User: Which surface of the bifunctional nuclease from Ferrithrix thermotolerans does this 64-residue minibinder cover?

Target: MATLDSERKDGETSELRVEEHANDVPGAELHDQAKSGQFGAPELSVKPLLSDSLARLRQVFVQDVGVALPETFARVILRDLDADASFTVPVSLDQASQIAAKVRSIEPPRPLSHQLFSSIMLGFDLRVEYVAITGVKEGNFTAEVTVSSTKGVRTFEARASDAILMALLSDVPVPILADLSLLS

Starting binder: MSPAERIEAVLSKNPDNRASLRQFRRLRRLFKEVFGDKDVPLKLRRRSSSGRASWILHMGPEEQ

The two are predicted to dock like this:
Amino acid sequence: MATLDSERKDGETSELRVEEHANDVPGAELHDQAKSGQFGAPELSVKPLLSDSLARLRQVFVQDVGVALPETFARVILRDLDADASFTVPVSLDQASQIAAKVRSIEPPRPLSHQLFSSIMLGFDLRVEYVAITGVKEGNFTAEVTVSSTKGVRTFEARASDAILMALLSDVPVPILADLSLLS
Amino acid sequence: MSPAERIEAVLSKNPDNRASLRQFRRLRRLFKEVFGDKDVPLKLRRRSSSGRASWILHMGPEEQ
């Protein structure tokens, strides 16, 4: 059995400090926070499949979820599937709890908001194909969720924490991808 | 004793942990909504670098 503890030589706090030091990238404040959830063709941005952009993306997985008490937020550590690289996404305590439950295959006793949303999508034959954490803008991670339907494939902007949850709560394995700029 | 109860006991021993205990109790309430009655495997580690008592709570996967 391999554990994170077997890798430690220098004390336990270095994990979280190492994970935090790479994620503050100042950037242009682009309109990612301005997208509203209202239905309608003008509010749903449909991007073509990003095959050339996919060359920059690497698959990651949730290595750990943790809280540096007494901080009021949690961190998800995402690790490159094929390389020794990782980065840390801040999430709320509520989101962290749901991620921790799902990575342990624990179902909540009643469907929470993301479970209900996933069930509704499945009921209308909408499937999450992959999610991507695309960069950092104004201290906030940017992310996209790519969804297929009988009418085609569309990509939607999302908060990174919501994109991670949507991937994890899907009924089939959904890759979580990250731009290689986050993995250096 | 469950892992969460043990963690509360550890944090309760020192008044310097008051803020950490408060946040952990908030997290326990969220655990009830998400995990129901299941015991949640948690590891609490002390942050030992230069500082006063602060704590790292690992909620990560069980695959280790």
């Amino acid at each position: 059995m391999a554990t994170l503890d077997s890798e430690r030589k220098d004390g336990e706090t270095s994990e979280l400090r190492v994970e935090e030091h790479a994620n503050d990238v100042p950037g242009a404040e682009l309109h990612d926070q301005a997208k509203s959830g209202q239905f309608g063709a003008p509010e749903l941005s449909v991007k073509p499949l990003l095959s050339d952009s996919l060359a920059r993306l690497r698959q990651v997985f949730v290595q750990d979820v943790g809280v540096a008490l007494p901080e009021t937020f949690a961190r998800v550590i995402l690790r490159d599937l094929d390389a020794d690289a990782s980065f840390t996404v801040p999430v709320s305590l509520d989101q962290a709890s749901q991620i921790a439950a799902k990575v342990r295959s624990i179902e909540p006793p009643r469907p929470l908001s993301h479970q209900l949303f996933s069930s509704i999508m499945l009921g209308f034959d909408l499937r999450v194909e992959y999610v991507a954490i695309t960069g950092v803008k104004e201290g906030n991670f940017t992310a996209e969720v790519t969804v297929s339907s009988t009418k085609g494939v569309r990509t939607f902007e999302a908060r990174a924490s919501d994109a991670i949850l949507m991937a994890l709560l899907s009924d089939v394995p959904v890759p979580i991808l990250a731009d290689l700029s986050l993995l250096s | 004793m469950s892992p969460a109860e043990r963690i509360e006991a550890v944090l309760s021993k020192n008044p310097d942990n008051r803020a950490s205990l408060r946040q952990f109790r908030r997290l326990r309430r969220l655990f009830k909504e998400v995990f129901g009655d299941k015991d949640v495997p948690l590891k609490l580690r002390r942050r030992s670098s230069s500082g006063r008592a602060s704590w790292i709570l690992h909620m990560g996967p069980e695959e280790q």

Advisor: It covers a target strand around D64 to L69, the following loop, and a helix from about L93 to R104 with the loop beyond. Every structure and outcome here is computed, not measured. The template is the best design so far, and each mutant is compared with it.

User: Binder W55 packs against target L69 and shares a backbone hydrogen bond with it. Does W55R make this a weaker binder?

Advisor: Yes, far weaker in the prediction. The backbone bond survives, but the packing goes and the binder shifts. Arginine probably covers leucine poorly compared with an aromatic ring.

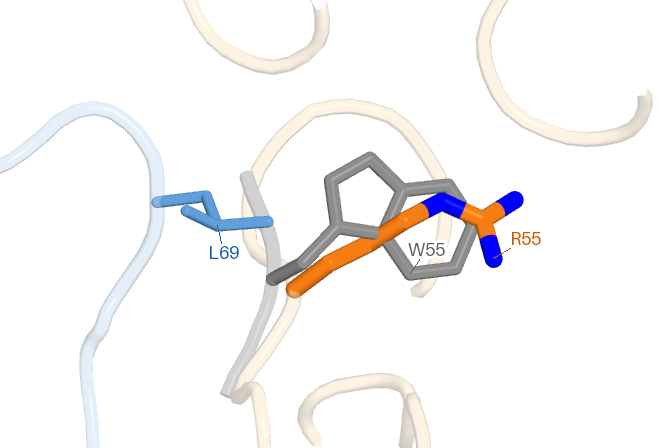
W55R beside target L69, with the old side chain gray, the new one orange and target residues blue. Throughout, dashed lines are the polar contacts of just the one model drawn; the description keeps to bonds found in a majority of the models.

User: Binder L57 pairs backbones with target V67. Is L57R a gain-of-affinity replacement?

Advisor: No, predicted affinity falls sharply, and no reliable pose emerges. The backbone contact alone doesn't explain this, though a charge may be unwelcome among these hydrophobic residues.

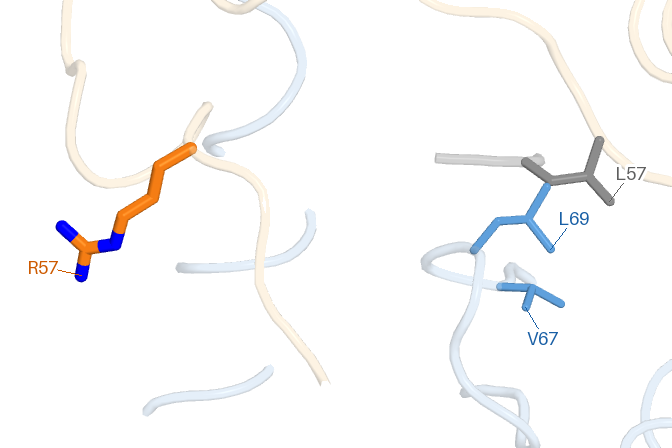
L57R overlaid on the earlier pose, near target V67 and L69.

User: Binder K43, in a loop, has no steady contact, while H58 hydrogen-bonds to target D64. Would K43P/H58R hurt binding?

Advisor: No, it should actually help, and this mutant becomes the template. R58 forms a salt bridge with D64, and P43 grazes target R104. The charge pairing is a plausible reason, but neither replacement is tested alone.

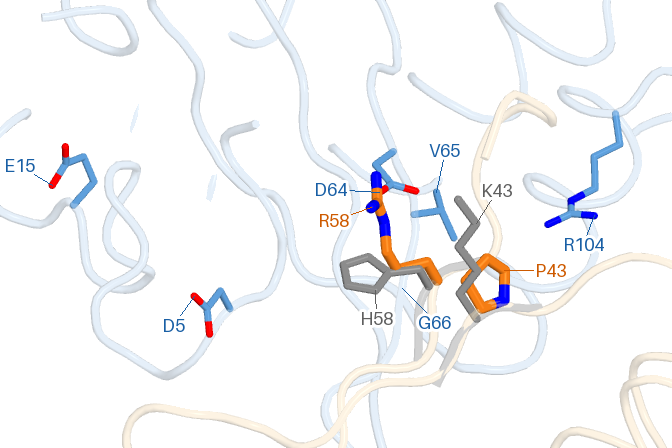
K43P/H58R with target D64, V65, G66 and R104.

User: Binder S49 is another loop residue without a steady contact. Hypothetically, would S49A make binding worse or better?

Advisor: Worse, by the prediction. Alanine makes no steady contact either, so the interface offers no explanation.

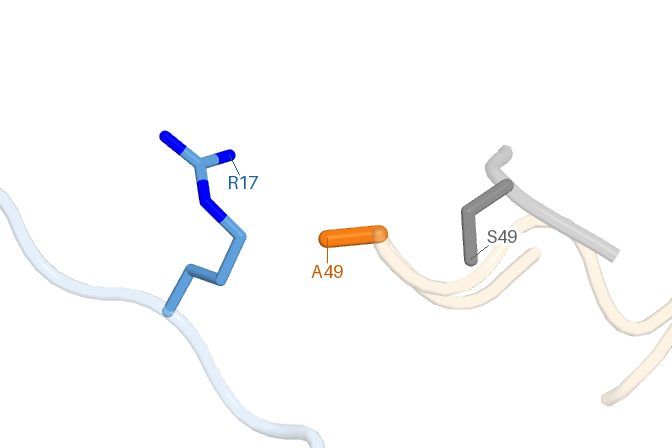
S49A near target R17, with the old binder overlaid on the new pose.

User: Binder L27, on the second helix, packs against target L93, and P41 makes a backbone hydrogen bond to R104. Does L27N/P41H weaken binding?

Advisor: Yes, it is predicted to be much weaker, with no dependable pose. Asparagine may suit the greasy L93 poorly, or losing proline may loosen the binder's loop.

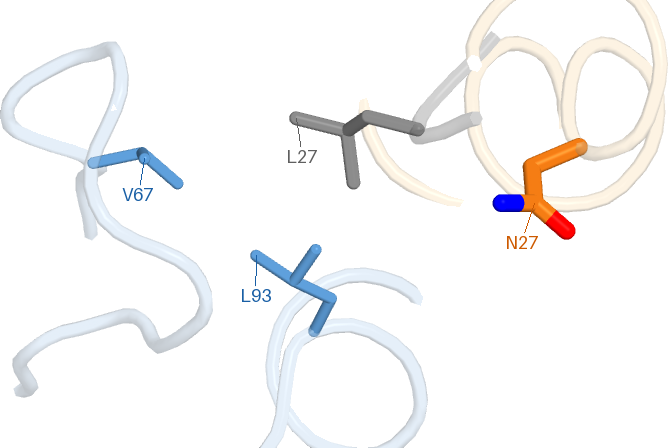
L27N overlaid on the earlier pose, near target V67 and L93.

User: Binder L30 rests on target L93 and D94, and I56 on A68. Does L30M/I56F raise affinity?

Advisor: No, it lowers predicted affinity. F56 spreads across target G66 to A68, but M30 keeps only L93, and binder F31 and V34 lose contacts with the target helix. Those losses may outweigh the gain along the strand.

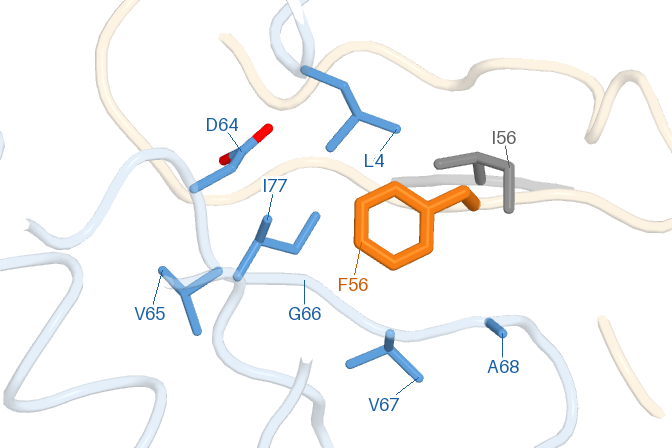
I56F with target G66, V67 and A68.

User: Binder F35 packs on target A100, A101 and I106. M59 packs on V65, A96 and A100, with backbone bonds to V65 and R104. Would F35R/M59L hurt?

Advisor: Yes, it's predicted to hurt badly, leaving no trustworthy pose. A charge on this hydrophobic patch could be responsible, as could leucine's branched shape.

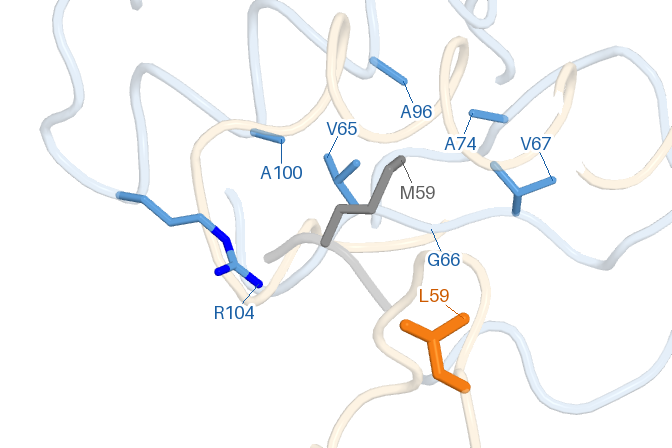
M59L overlaid on the earlier pose, near target V65, A96 and A100.

User: Binder K38 leans on target I106, and M59 lies between the target's strand and helix. Would K38L/M59H make binding worse or better?

Advisor: Far worse, in the model, which finds no convincing pose. A polar ring may fit methionine's hydrophobic site badly, although K38L could contribute.

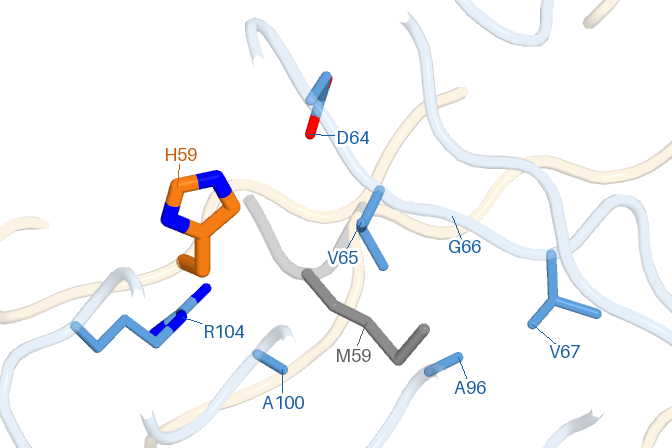
M59H overlaid on the earlier pose, near target V65, A96 and A100.

User: Binder S54 just brushes target L69 and P70, and E62 brushes R104. Does S54G/E62D make a weaker binder?

Advisor: No, predicted binding is about the same, so the template stays. G54 keeps the light touch, D62 loses its own, and in a shifted pose binder R47 forms a salt bridge with target E71. Neither original side chain seems essential here.

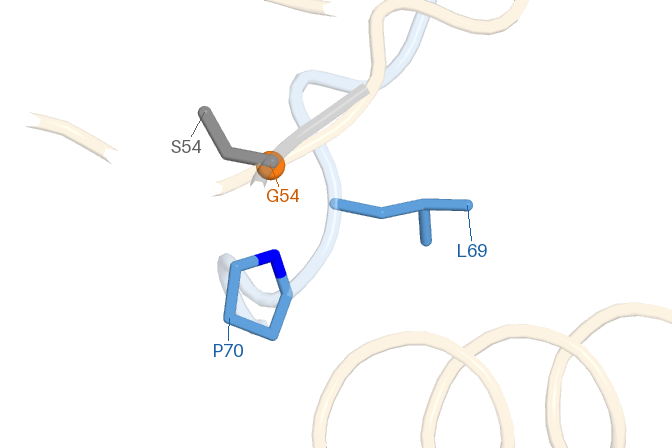
S54G near target L69 and P70, with the old binder overlaid on the new pose.

User: Binder E33 sits near the like charge of target D94, and P61 packs on V103. Is E33W/P61M a gain for affinity?

Advisor: No, computed affinity drops steeply. The repulsion goes, but W33 finds no steady partner, and M61 trades V103 packing for a backbone bond to R104. The pose shifts and binder L30 and V34 lose helix contacts, which may account for the drop.

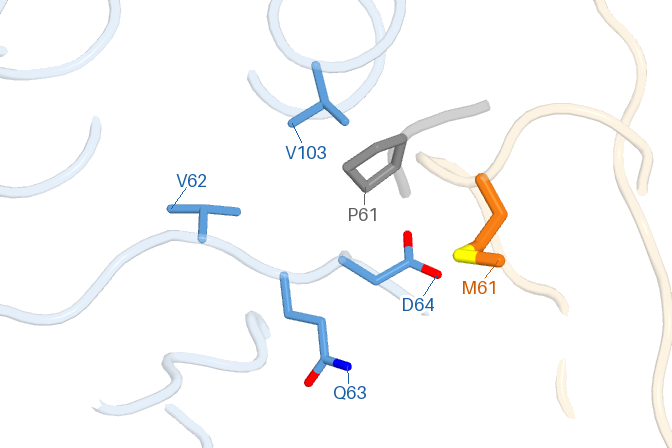
P61M with target Q63, D64 and V103.

User: Would M59R/P61A, replacing the binder residues that pack around target V65, A100 and V103, hurt binding?

Advisor: Yes, severe harm is expected, and no pose is reliable. Burying arginine is probably costly, and alanine may also relax the loop.

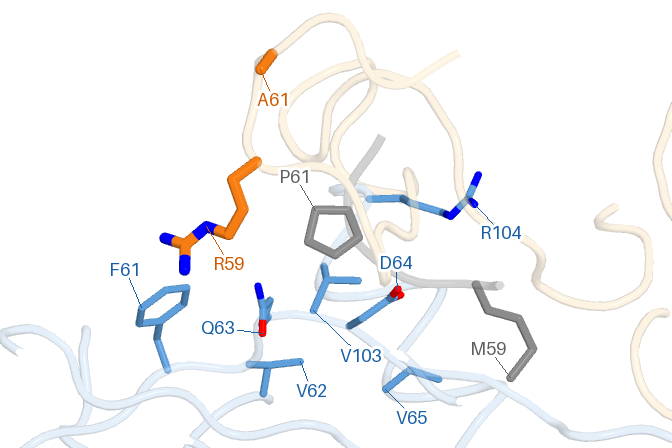
M59R/P61A overlaid on the earlier pose, near target V65, V103 and R104.

User: Binder R47 grazes target A68 and E71, while I56 packs on A68. Would R47D/I56A be worse or better?

Advisor: Neither, as predicted, and the template is unchanged. D47 has no steady contact and A56 only skims V67, suggesting that the original side chains contribute little.

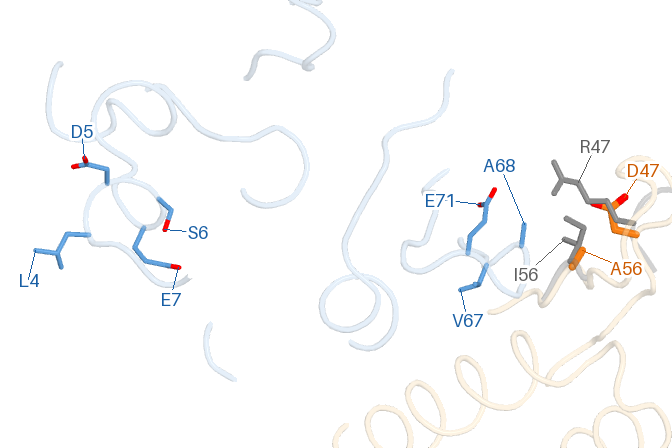
R47D/I56A with target V67, A68 and E71.

User: Binder E33 lies near target D94, and L57 pairs with V67. Does E33P/L57R weaken binding?

Advisor: Yes, greatly, according to the prediction, with no credible pose. L57R did this alone on the starting design, so it may suffice, though proline could also disrupt the binder's helix.

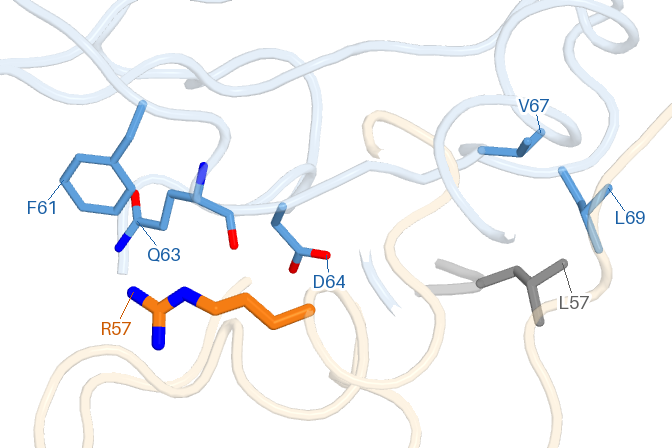
L57R overlaid on the earlier pose, near target V67 and L69.

User: Binder Q23, on the second helix, packs against target P70 and T72. Does Q23T increase affinity?

Advisor: Yes, predicted affinity improves, making this the template. T23 packs on L69 and hydrogen-bonds to the P70 backbone, while binder L27 gains V67. Threonine's methyl and hydroxyl seem suited to a spot offering both a hydrophobic side chain and exposed backbone.

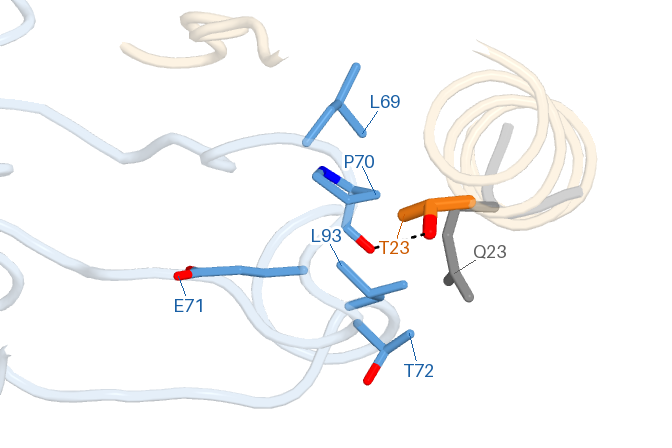
Q23T with target L69, P70, T72 and L93.

User: Binder S50, in a loop, has no steady target contact. Would S50P hurt?

Advisor: Yes, it's predicted to hurt considerably. P50 makes no steady contact either, but the pose shifts, and binder V34 and K38 lose packing on target Q98, A101 and I106. Proline may act indirectly by reshaping the loop.

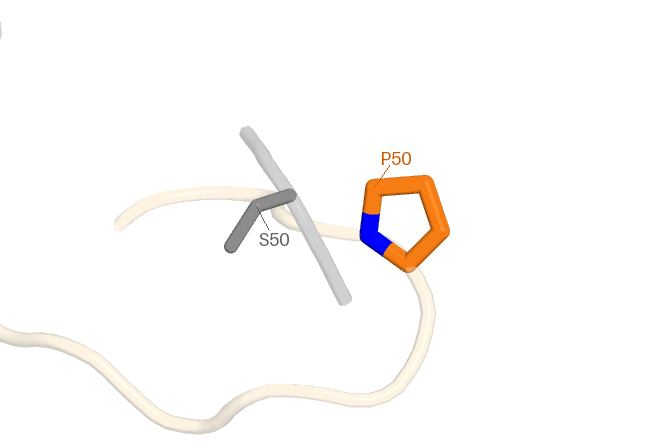
S50P, with the old binder overlaid on the new pose and no target residue close enough to draw.

User: Binder V34 packs on target S97, Q98 and A101, and G60 makes backbone bonds to D64, V65 and R104. Would V34A/G60V be worse or better?

Advisor: Worse, in the prediction. A34 retains only S97, and V60 packs on D64, V65 and V103 but loses the backbone bonds as the pose moves. Either the smaller helix residue or crowding in the loop could be responsible.

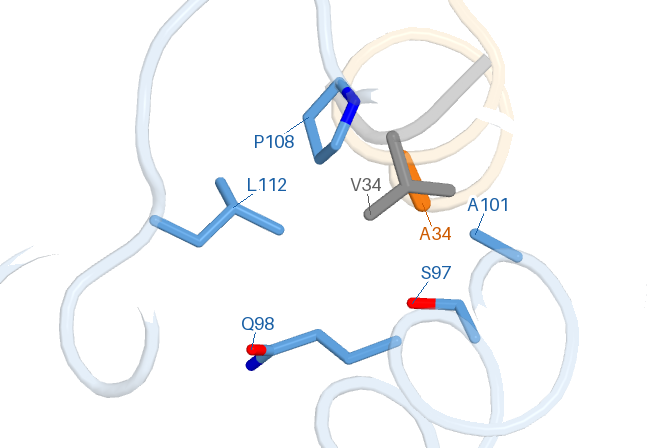
V34A with target S97, Q98 and A101.

User: Binder L30 touches target L93 and D94, and I56 touches A68. Does L30H/I56W make a weaker binder?

Advisor: No, a stronger one is predicted, and it becomes the template. W56 covers target V65 through A68 and R75, while H30 keeps D94. The pose shifts, bringing binder T23 onto L93, R26 onto T72 and E33 onto L112, though some other packing is lost. The broad ring may help, but phenylalanine here ranked worse alongside M30, so the credit belongs to the pair.

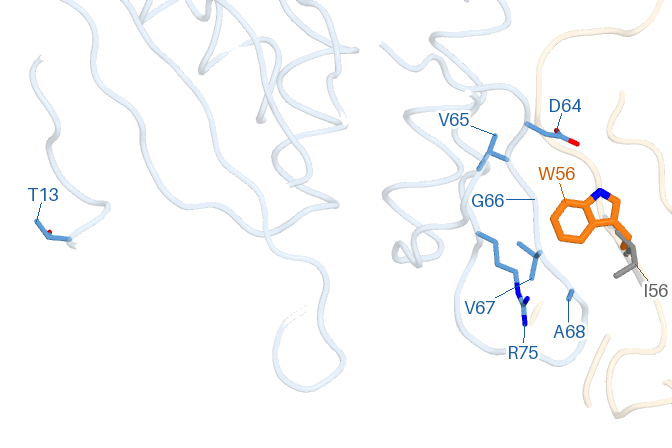
I56W with target V65 through A68 and R75.

User: Binder V40 packs on target R104, and M59 now contacts V65, G66, A96, S97, A100 and R104. Is V40W/M59W a gain for affinity?

Advisor: No, predicted affinity is much lower. W40 has no steady contact, and W59 stays in the site but loses the backbone bond to R104. The binder shifts and gives up the new contacts of T23, R26 and E33, perhaps to accommodate the bulk.

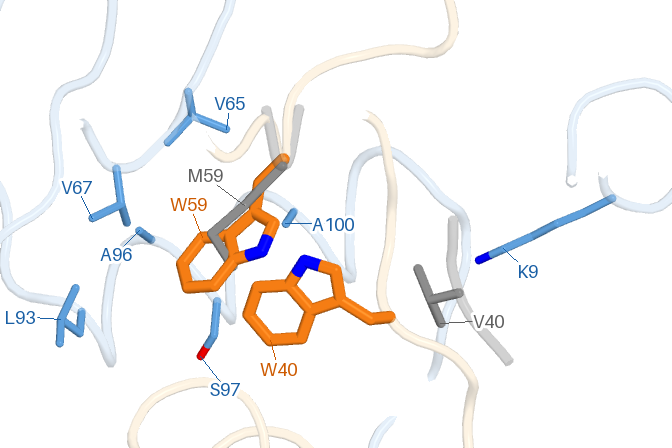
V40W/M59W near target V65, A96 and A100, with the old binder overlaid on the new pose.

User: Which design is best overall, and what does this target want?

Advisor: The best carries Q23T/L30H/K43P/I56W/H58R. It has a confidently modelled interface and is predicted to bind far better than the start.

Final binder: MSPAERIEAVLSKNPDNRASLRTFRRLRRHFKEVFGDKDVPLPLRRRSSSGRASWWLRMGPEEQ

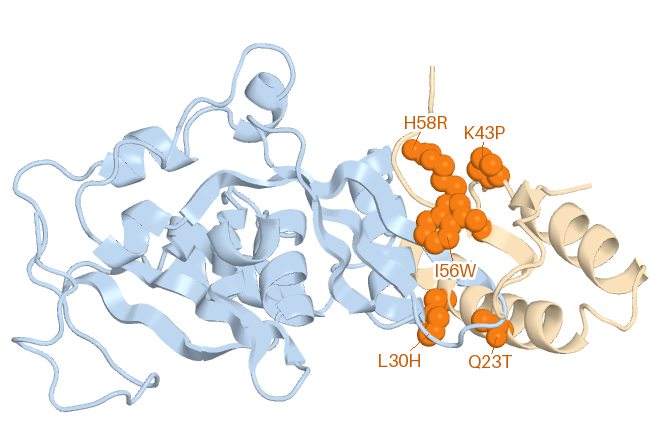
The final complex, with the target pale blue, the binder pale orange and the changed side chains as orange spheres.

The predictions favor backbone pairing from binder positions 55, 57 and 59 to target L69, V67 and V65, with an aromatic at 55, leucine at 57 and methionine at 59. Every mutant replacing M59 fares far worse, though each has a second replacement. They also favor threonine at 23 beside target L69 and P70 and, each as part of a pair, tryptophan at 56 across the strand and arginine at 58 opposite D64.

Less directly, they support keeping binder L27, V34 and F35 hydrophobic against the target helix, and G60 and P61 in the loop. They argue against arginine at 55 or 57, charge or extra bulk at 59, and assuming that loop residues such as S49 and S50 are free to change because they make no steady contact.